Biochemist: How does a binder grip a surface where basic and acidic patches flank a partly hydrophobic strand? The target is a bacterial methylmalonyl-CoA mutase family protein: MEKIRVLVGKPGLDGHDRGAKVVARALRDAGMEVIYTGIRQTPEDIVNTAMEEDVDIIGLSILSGAHMKLCEKVLNLLKEKNADIPVFLGGIIPEDDIPALKEMGIKEVFGPGTSLEVIISKVREIANSKKA

The starting binder is an 80-residue helical minibinder: GFSPEQRRLLRELARFTRHAIGRFLRLAARVREQIEERHRRGGYSEQDAEDDALDLEVARDYRELMERRIREILQAILNL

Structural biologist: It has to repay the cost of stripping water from those charges. Every structure and binding outcome here is computed, with nothing measured.

Biochemist: What happens with binder Asp51 to Trp?

Structural biologist: Asp51 forms a salt bridge with target Arg18. Predicted affinity falls, and the binder cannot be placed reliably. The indole may fit poorly, but there are no dependable contacts to confirm that.

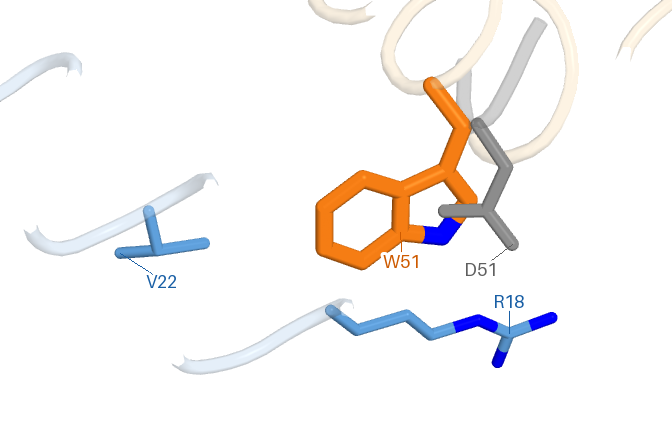
Asp51 to Trp, with the old side chain gray, the new one orange, and target Arg18 and Val22 blue. Throughout, dashed lines are the polar contacts of just the one model drawn; the discussion ignores those that don't recur across predictions.

Biochemist: And Arg23 to Val with Val58 to Tyr?

Structural biologist: Arg23 pairs with target Glu52 and Glu53, while Val58 rests against target Lys21 and Tyr36. This is a poorer predicted binder. Tyr58 adds hydrogen bonds to the target backbone, but Val23 has no lasting partner, so the lost salt bridges may outweigh that gain.

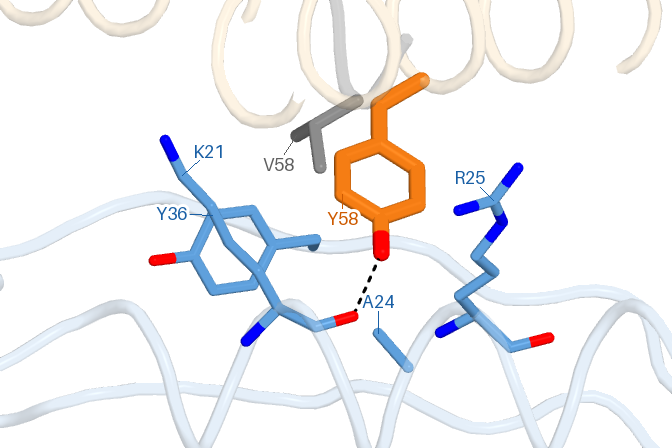
Val58 to Tyr, with target Lys21, Ala24, Arg25 and Tyr36.

Biochemist: What about Ile73 to Arg?

Structural biologist: Ile73 has no consistent contact with the target. The mutation is predicted to be harmless, but is not kept. Arg73 finds no stable partner either, which probably explains the tie.

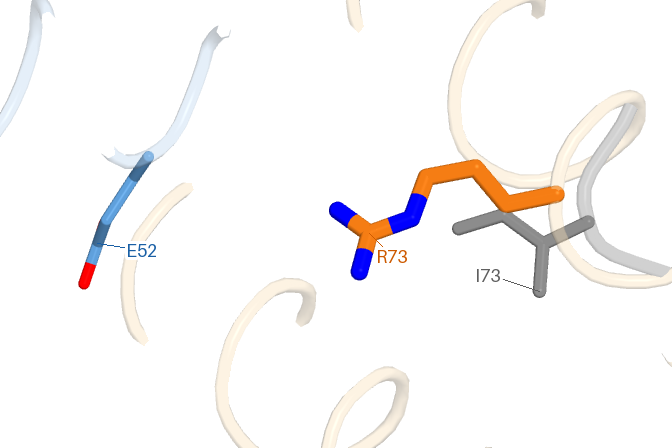
Ile73 to Arg, with target Glu52.

Biochemist: Phe16 to Arg with Asp55 to Ser?

Structural biologist: Phe16 lies against target Glu53. Asp55 pairs with target Lys21 but sits near the target's negative Asp17. Predicted affinity rises sharply, and this becomes the parent sequence. Arg16 bridges to target Asp54 and hydrogen-bonds to the Glu52 backbone, while Ser55 hydrogen-bonds to Lys21. A cation likely suits the acidic patch, and serine may relieve repulsion, though their contributions cannot be separated.

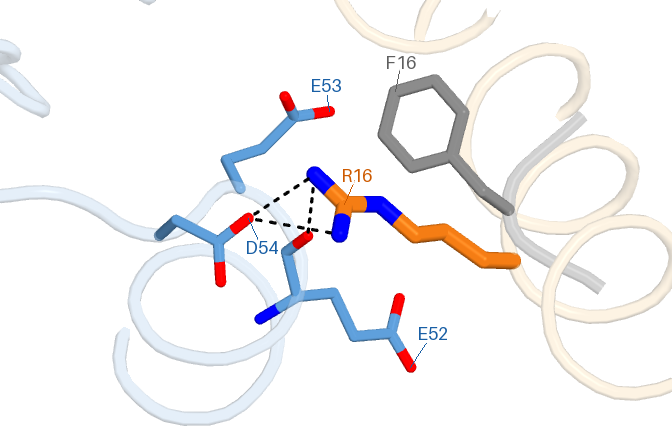
Phe16 to Arg, with target Glu52, Glu53 and Asp54.

Biochemist: From that parent, Arg23 to Lys with Ser55 to Trp?

Structural biologist: Arg23 holds target Glu52 and Glu53, and Ser55 holds target Lys21. The variant is much less likely to bind, by the model, and has no reliable placement. Lysine may span two carboxylates less well, or tryptophan may be too large.

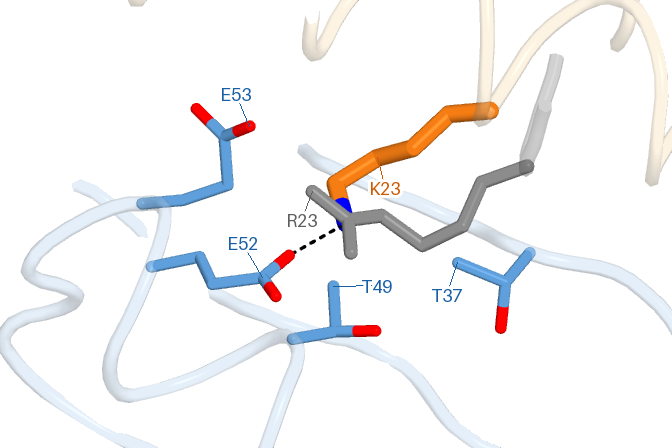
Arg23 to Lys, with target Thr37, Thr49, Glu52 and Glu53.

Biochemist: How about Arg30 to Gln with Ile73 to Arg?

Structural biologist: Arg30 leans on target Ile39 and hydrogen-bonds to its backbone, while Ile73 now grazes target Asp54. The pair is predicted to be helpful and joins the parent sequence. Gln30 keeps the hydrogen bond, Arg73 bridges to target Glu53 and Asp54, and binder Arg26 gains bonds to the backbone of target Thr37 and Ile39. Since Arg73 alone is neutral in the starting binder, any benefit from it probably depends on the other mutations.

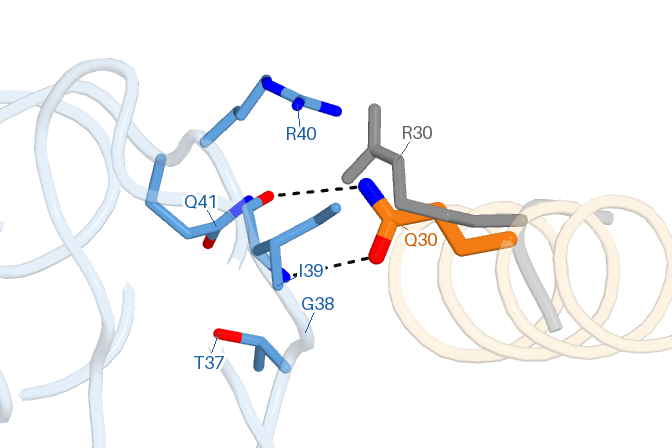
Arg30 to Gln, with the target loop from Thr37 to Gln41.

Biochemist: Gln34 to Met with Leu65 to Met?

Structural biologist: Gln34 hydrogen-bonds to target Asp17, and Leu65 touches target Glu33. Predicted affinity falls. Met65 also reaches target Ile35, but Met34 only brushes the surface, so the missing hydrogen bond is a plausible cause.

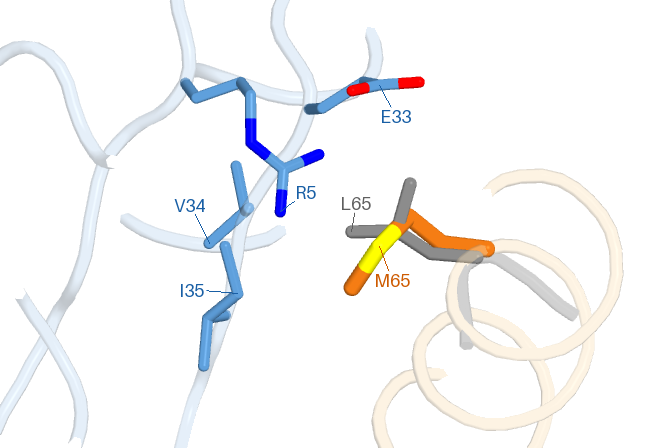
Leu65 to Met, with target Arg5, Glu33, Val34 and Ile35.

Biochemist: What of Leu27 to Glu with Leu54 to Pro?

Structural biologist: Leu27 meets target Tyr36, and Leu54 nestles among target Lys21, Val22 and Arg25. The result is a far poorer predicted binder, with no trustworthy docking. Proline likely disrupts the second helix, and glutamate puts charge into a hydrophobic contact.

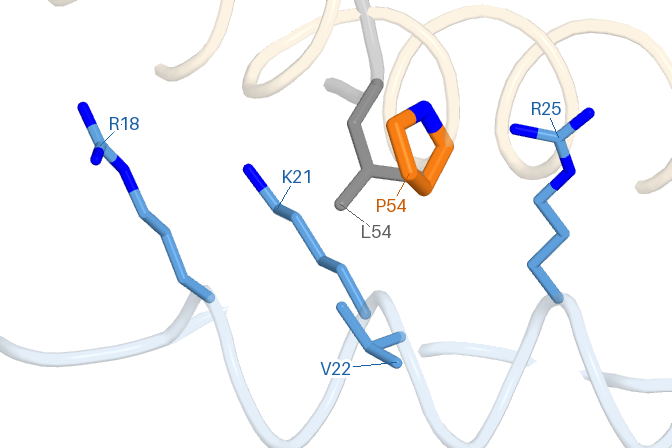
Leu54 to Pro, with target Arg18, Lys21, Val22 and Arg25.

Biochemist: Arg26 to Glu with Tyr62 to Phe?

Structural biologist: Arg26 hydrogen-bonds to the backbone of target Thr37, Ile39 and Arg40, and Tyr62 rests on target Ile35. Together the mutations are predicted to be harmful. Phe62 keeps its contact, but Glu26 merely skims target Gln41. A carboxylate cannot donate hydrogen bonds to backbone carbonyls, which may explain the loss.

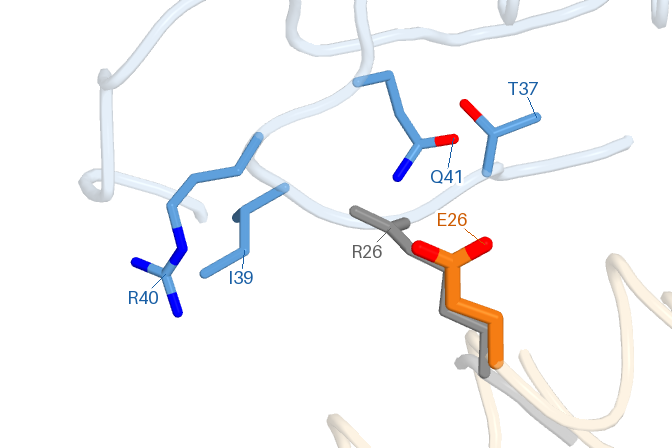
Arg26 to Glu, with target Thr37, Ile39, Arg40 and Gln41.

Biochemist: And Leu54 to Tyr with Glu57 to Trp?

Structural biologist: Leu54 sits on the target's basic helix, where Glu57 pairs with target Arg25 and Arg28. By the model, binding is less likely. Tyr54 keeps leucine's partners, and Trp57 lies against both arginines, but that packing apparently cannot replace two salt bridges.

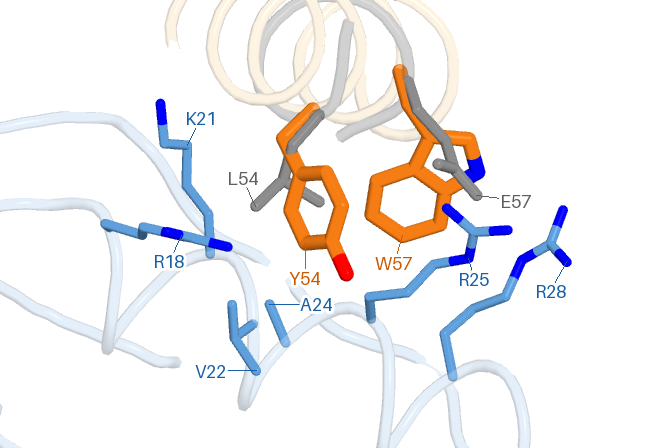
Leu54 to Tyr and Glu57 to Trp, with target Lys21, Val22, Arg25 and Arg28.

Biochemist: What does Arg23 to Asn do alone?

Structural biologist: Arg23 touches target Thr49 while bridging Glu52 and Glu53. Predicted affinity falls. Asn23 hydrogen-bonds to Thr49, but the salt bridges vanish, and binder His19 and Arg26 lose hydrogen bonds. Alongside the valine and lysine variants, this suggests that both arginine's reach and its guanidinium group matter.

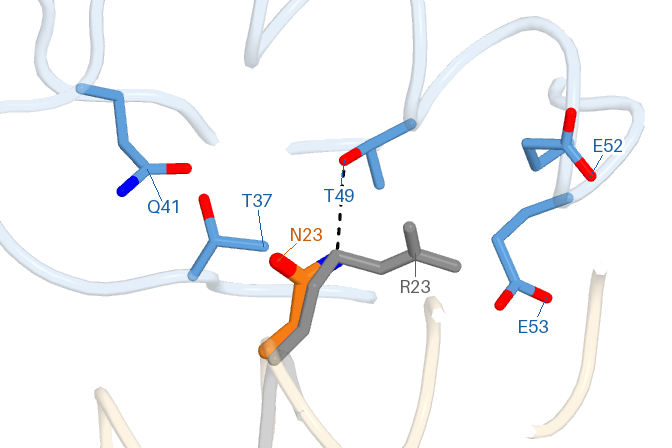
Arg23 to Asn, with target Thr37, Thr49, Glu52 and Glu53.

Biochemist: Ser55 to Glu with Arg68 to His?

Structural biologist: Ser55 hydrogen-bonds to target Lys21, and Arg68 pairs with target Glu33. This makes a poorer predicted binder. Glu55 gains a salt bridge to Lys21, while His68 scarcely reaches Glu33. The new ion pair may be worth less than the lost one.

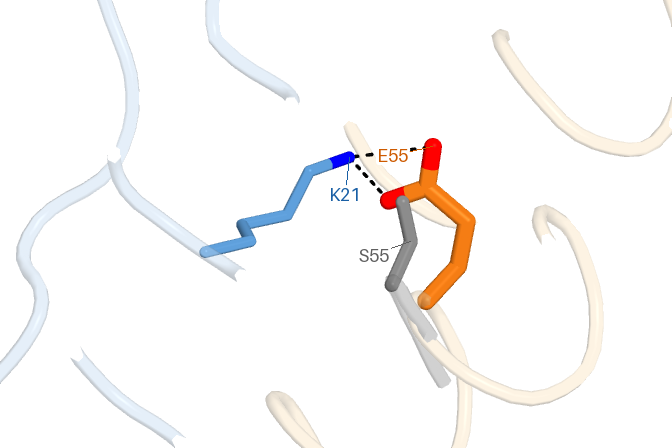
Ser55 to Glu, with target Lys21.

Biochemist: How about Ser55 to Trp with Val58 to Tyr?

Structural biologist: Both parent residues contact target Lys21, and Val58 also meets target Tyr36. Predicted affinity falls steeply. Tyr58 bonds to the Tyr36 backbone, but Trp55 finds no lasting partner, and binder Leu54 lets go of target Lys21 and Val22. The added bulk probably unseats this stretch of helix.

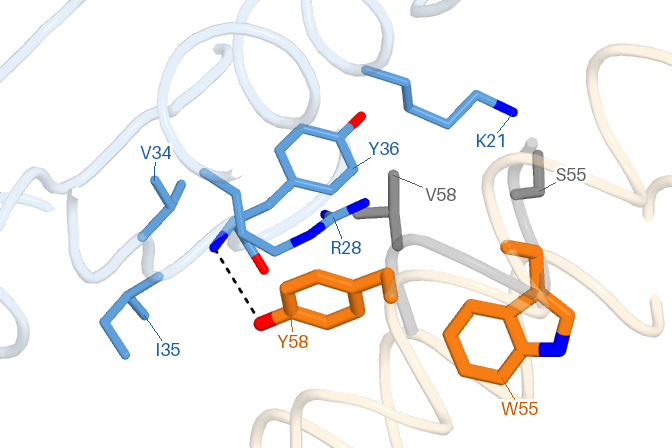
Val58 to Tyr and Ser55 to Trp, with target Lys21, Arg28 and Tyr36.

Biochemist: Arg26 to Leu with Val58 to Trp?

Structural biologist: Arg26 grips the backbone of the target loop, and Val58 touches target Lys21 and Tyr36. The combination is predicted to be very harmful. Trp58 spreads across the target's helix and strand, but Leu26 loses the loop, and binder Leu27 leaves Tyr36. Broader contact in one place seems not to repay the losses elsewhere.

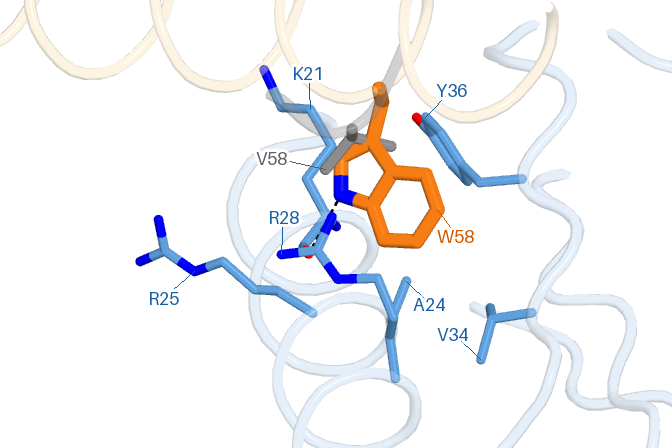
Val58 to Trp, with target Lys21, Ala24, Arg25, Arg28, Val34 and Tyr36.

Biochemist: What about Tyr62 to Gln?

Structural biologist: Tyr62 rests on target Ile35. The variant is a better predicted binder and becomes the parent sequence. Gln62 lies against target Ile35 and Tyr36 and hydrogen-bonds to the backbone of Val34 and Tyr36. An amide can both donate and accept, which likely suits an exposed strand edge.

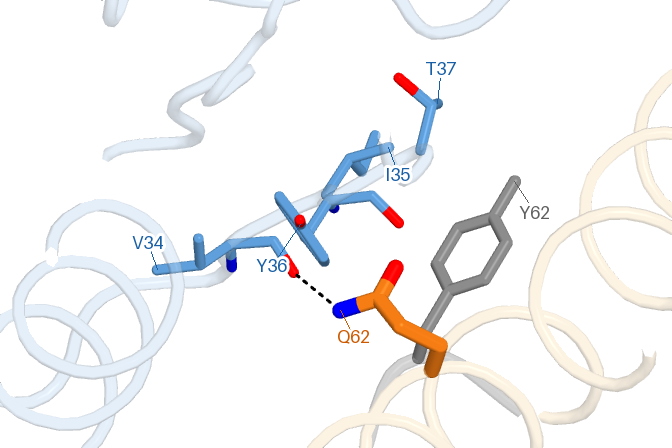
Tyr62 to Gln, with target Val34, Ile35, Tyr36 and Thr37.

Biochemist: And His19 to Ala with Asp51 to Tyr?

Structural biologist: His19 hydrogen-bonds to target Glu52, and Asp51 pairs with target Arg18. Predicted affinity is about unchanged, so the parent sequence stays. Ala19 hardly reaches Glu52, while Tyr51 lies against Arg18 and hydrogen-bonds to target Asp17. Either the new contacts compensate, or the old ones contribute little.

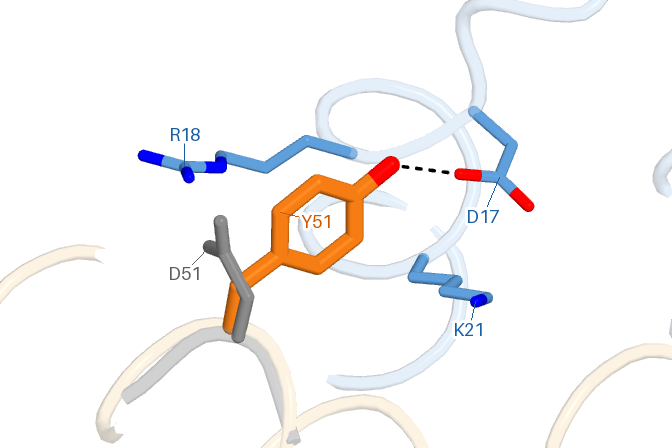
Asp51 to Tyr, with target Asp17, Arg18 and Lys21.

Biochemist: Which sequence ranks highest overall?

Structural biologist: The one carrying Phe16 to Arg, Arg30 to Gln, Asp55 to Ser, Tyr62 to Gln and Ile73 to Arg. It is a far better predicted binder than the start, with a confidently modelled interface: GFSPEQRRLLRELARRTRHAIGRFLRLAAQVREQIEERHRRGGYSEQDAEDDALSLEVARDQRELMERRIRERLQAILNL

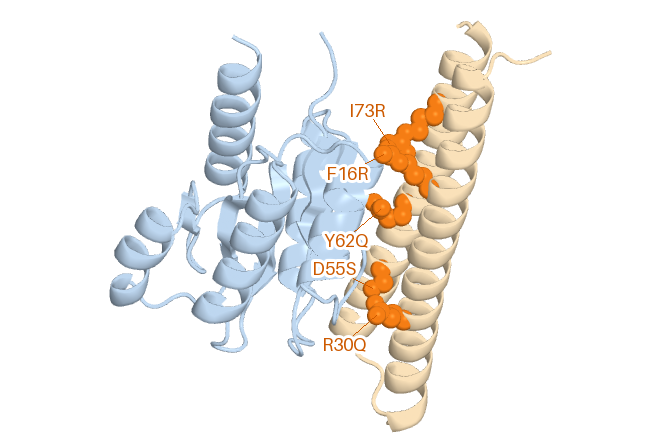
The final complex, with the target pale blue, the binder pale orange and the mutated side chains as orange spheres.

Biochemist: So what does this target want from a binder?

Structural biologist: The predictions favor arginines at binder positions 16, 23 and 73, facing target Glu52, Glu53 and Asp54, and another at 68 for target Glu33. Carboxylates at 57 and 61 answer the target's basic helix. Between the patches, binder Arg26, Gln30 and Gln62 hydrogen-bond to exposed backbone, while binder Gln34 reaches target Asp17. Aliphatic side chains at 27, 54 and 58 supply packing, beside a small polar residue at 55.

The predictions disfavor replacing binder Arg23 or Arg26, large aromatics at 55, 57 or 58, tryptophan at 51, and charge or proline among the packing residues. Single mutations support Arg23 and Gln62 directly, whereas most other preferences rest on paired mutations or modelled contacts and are less certain.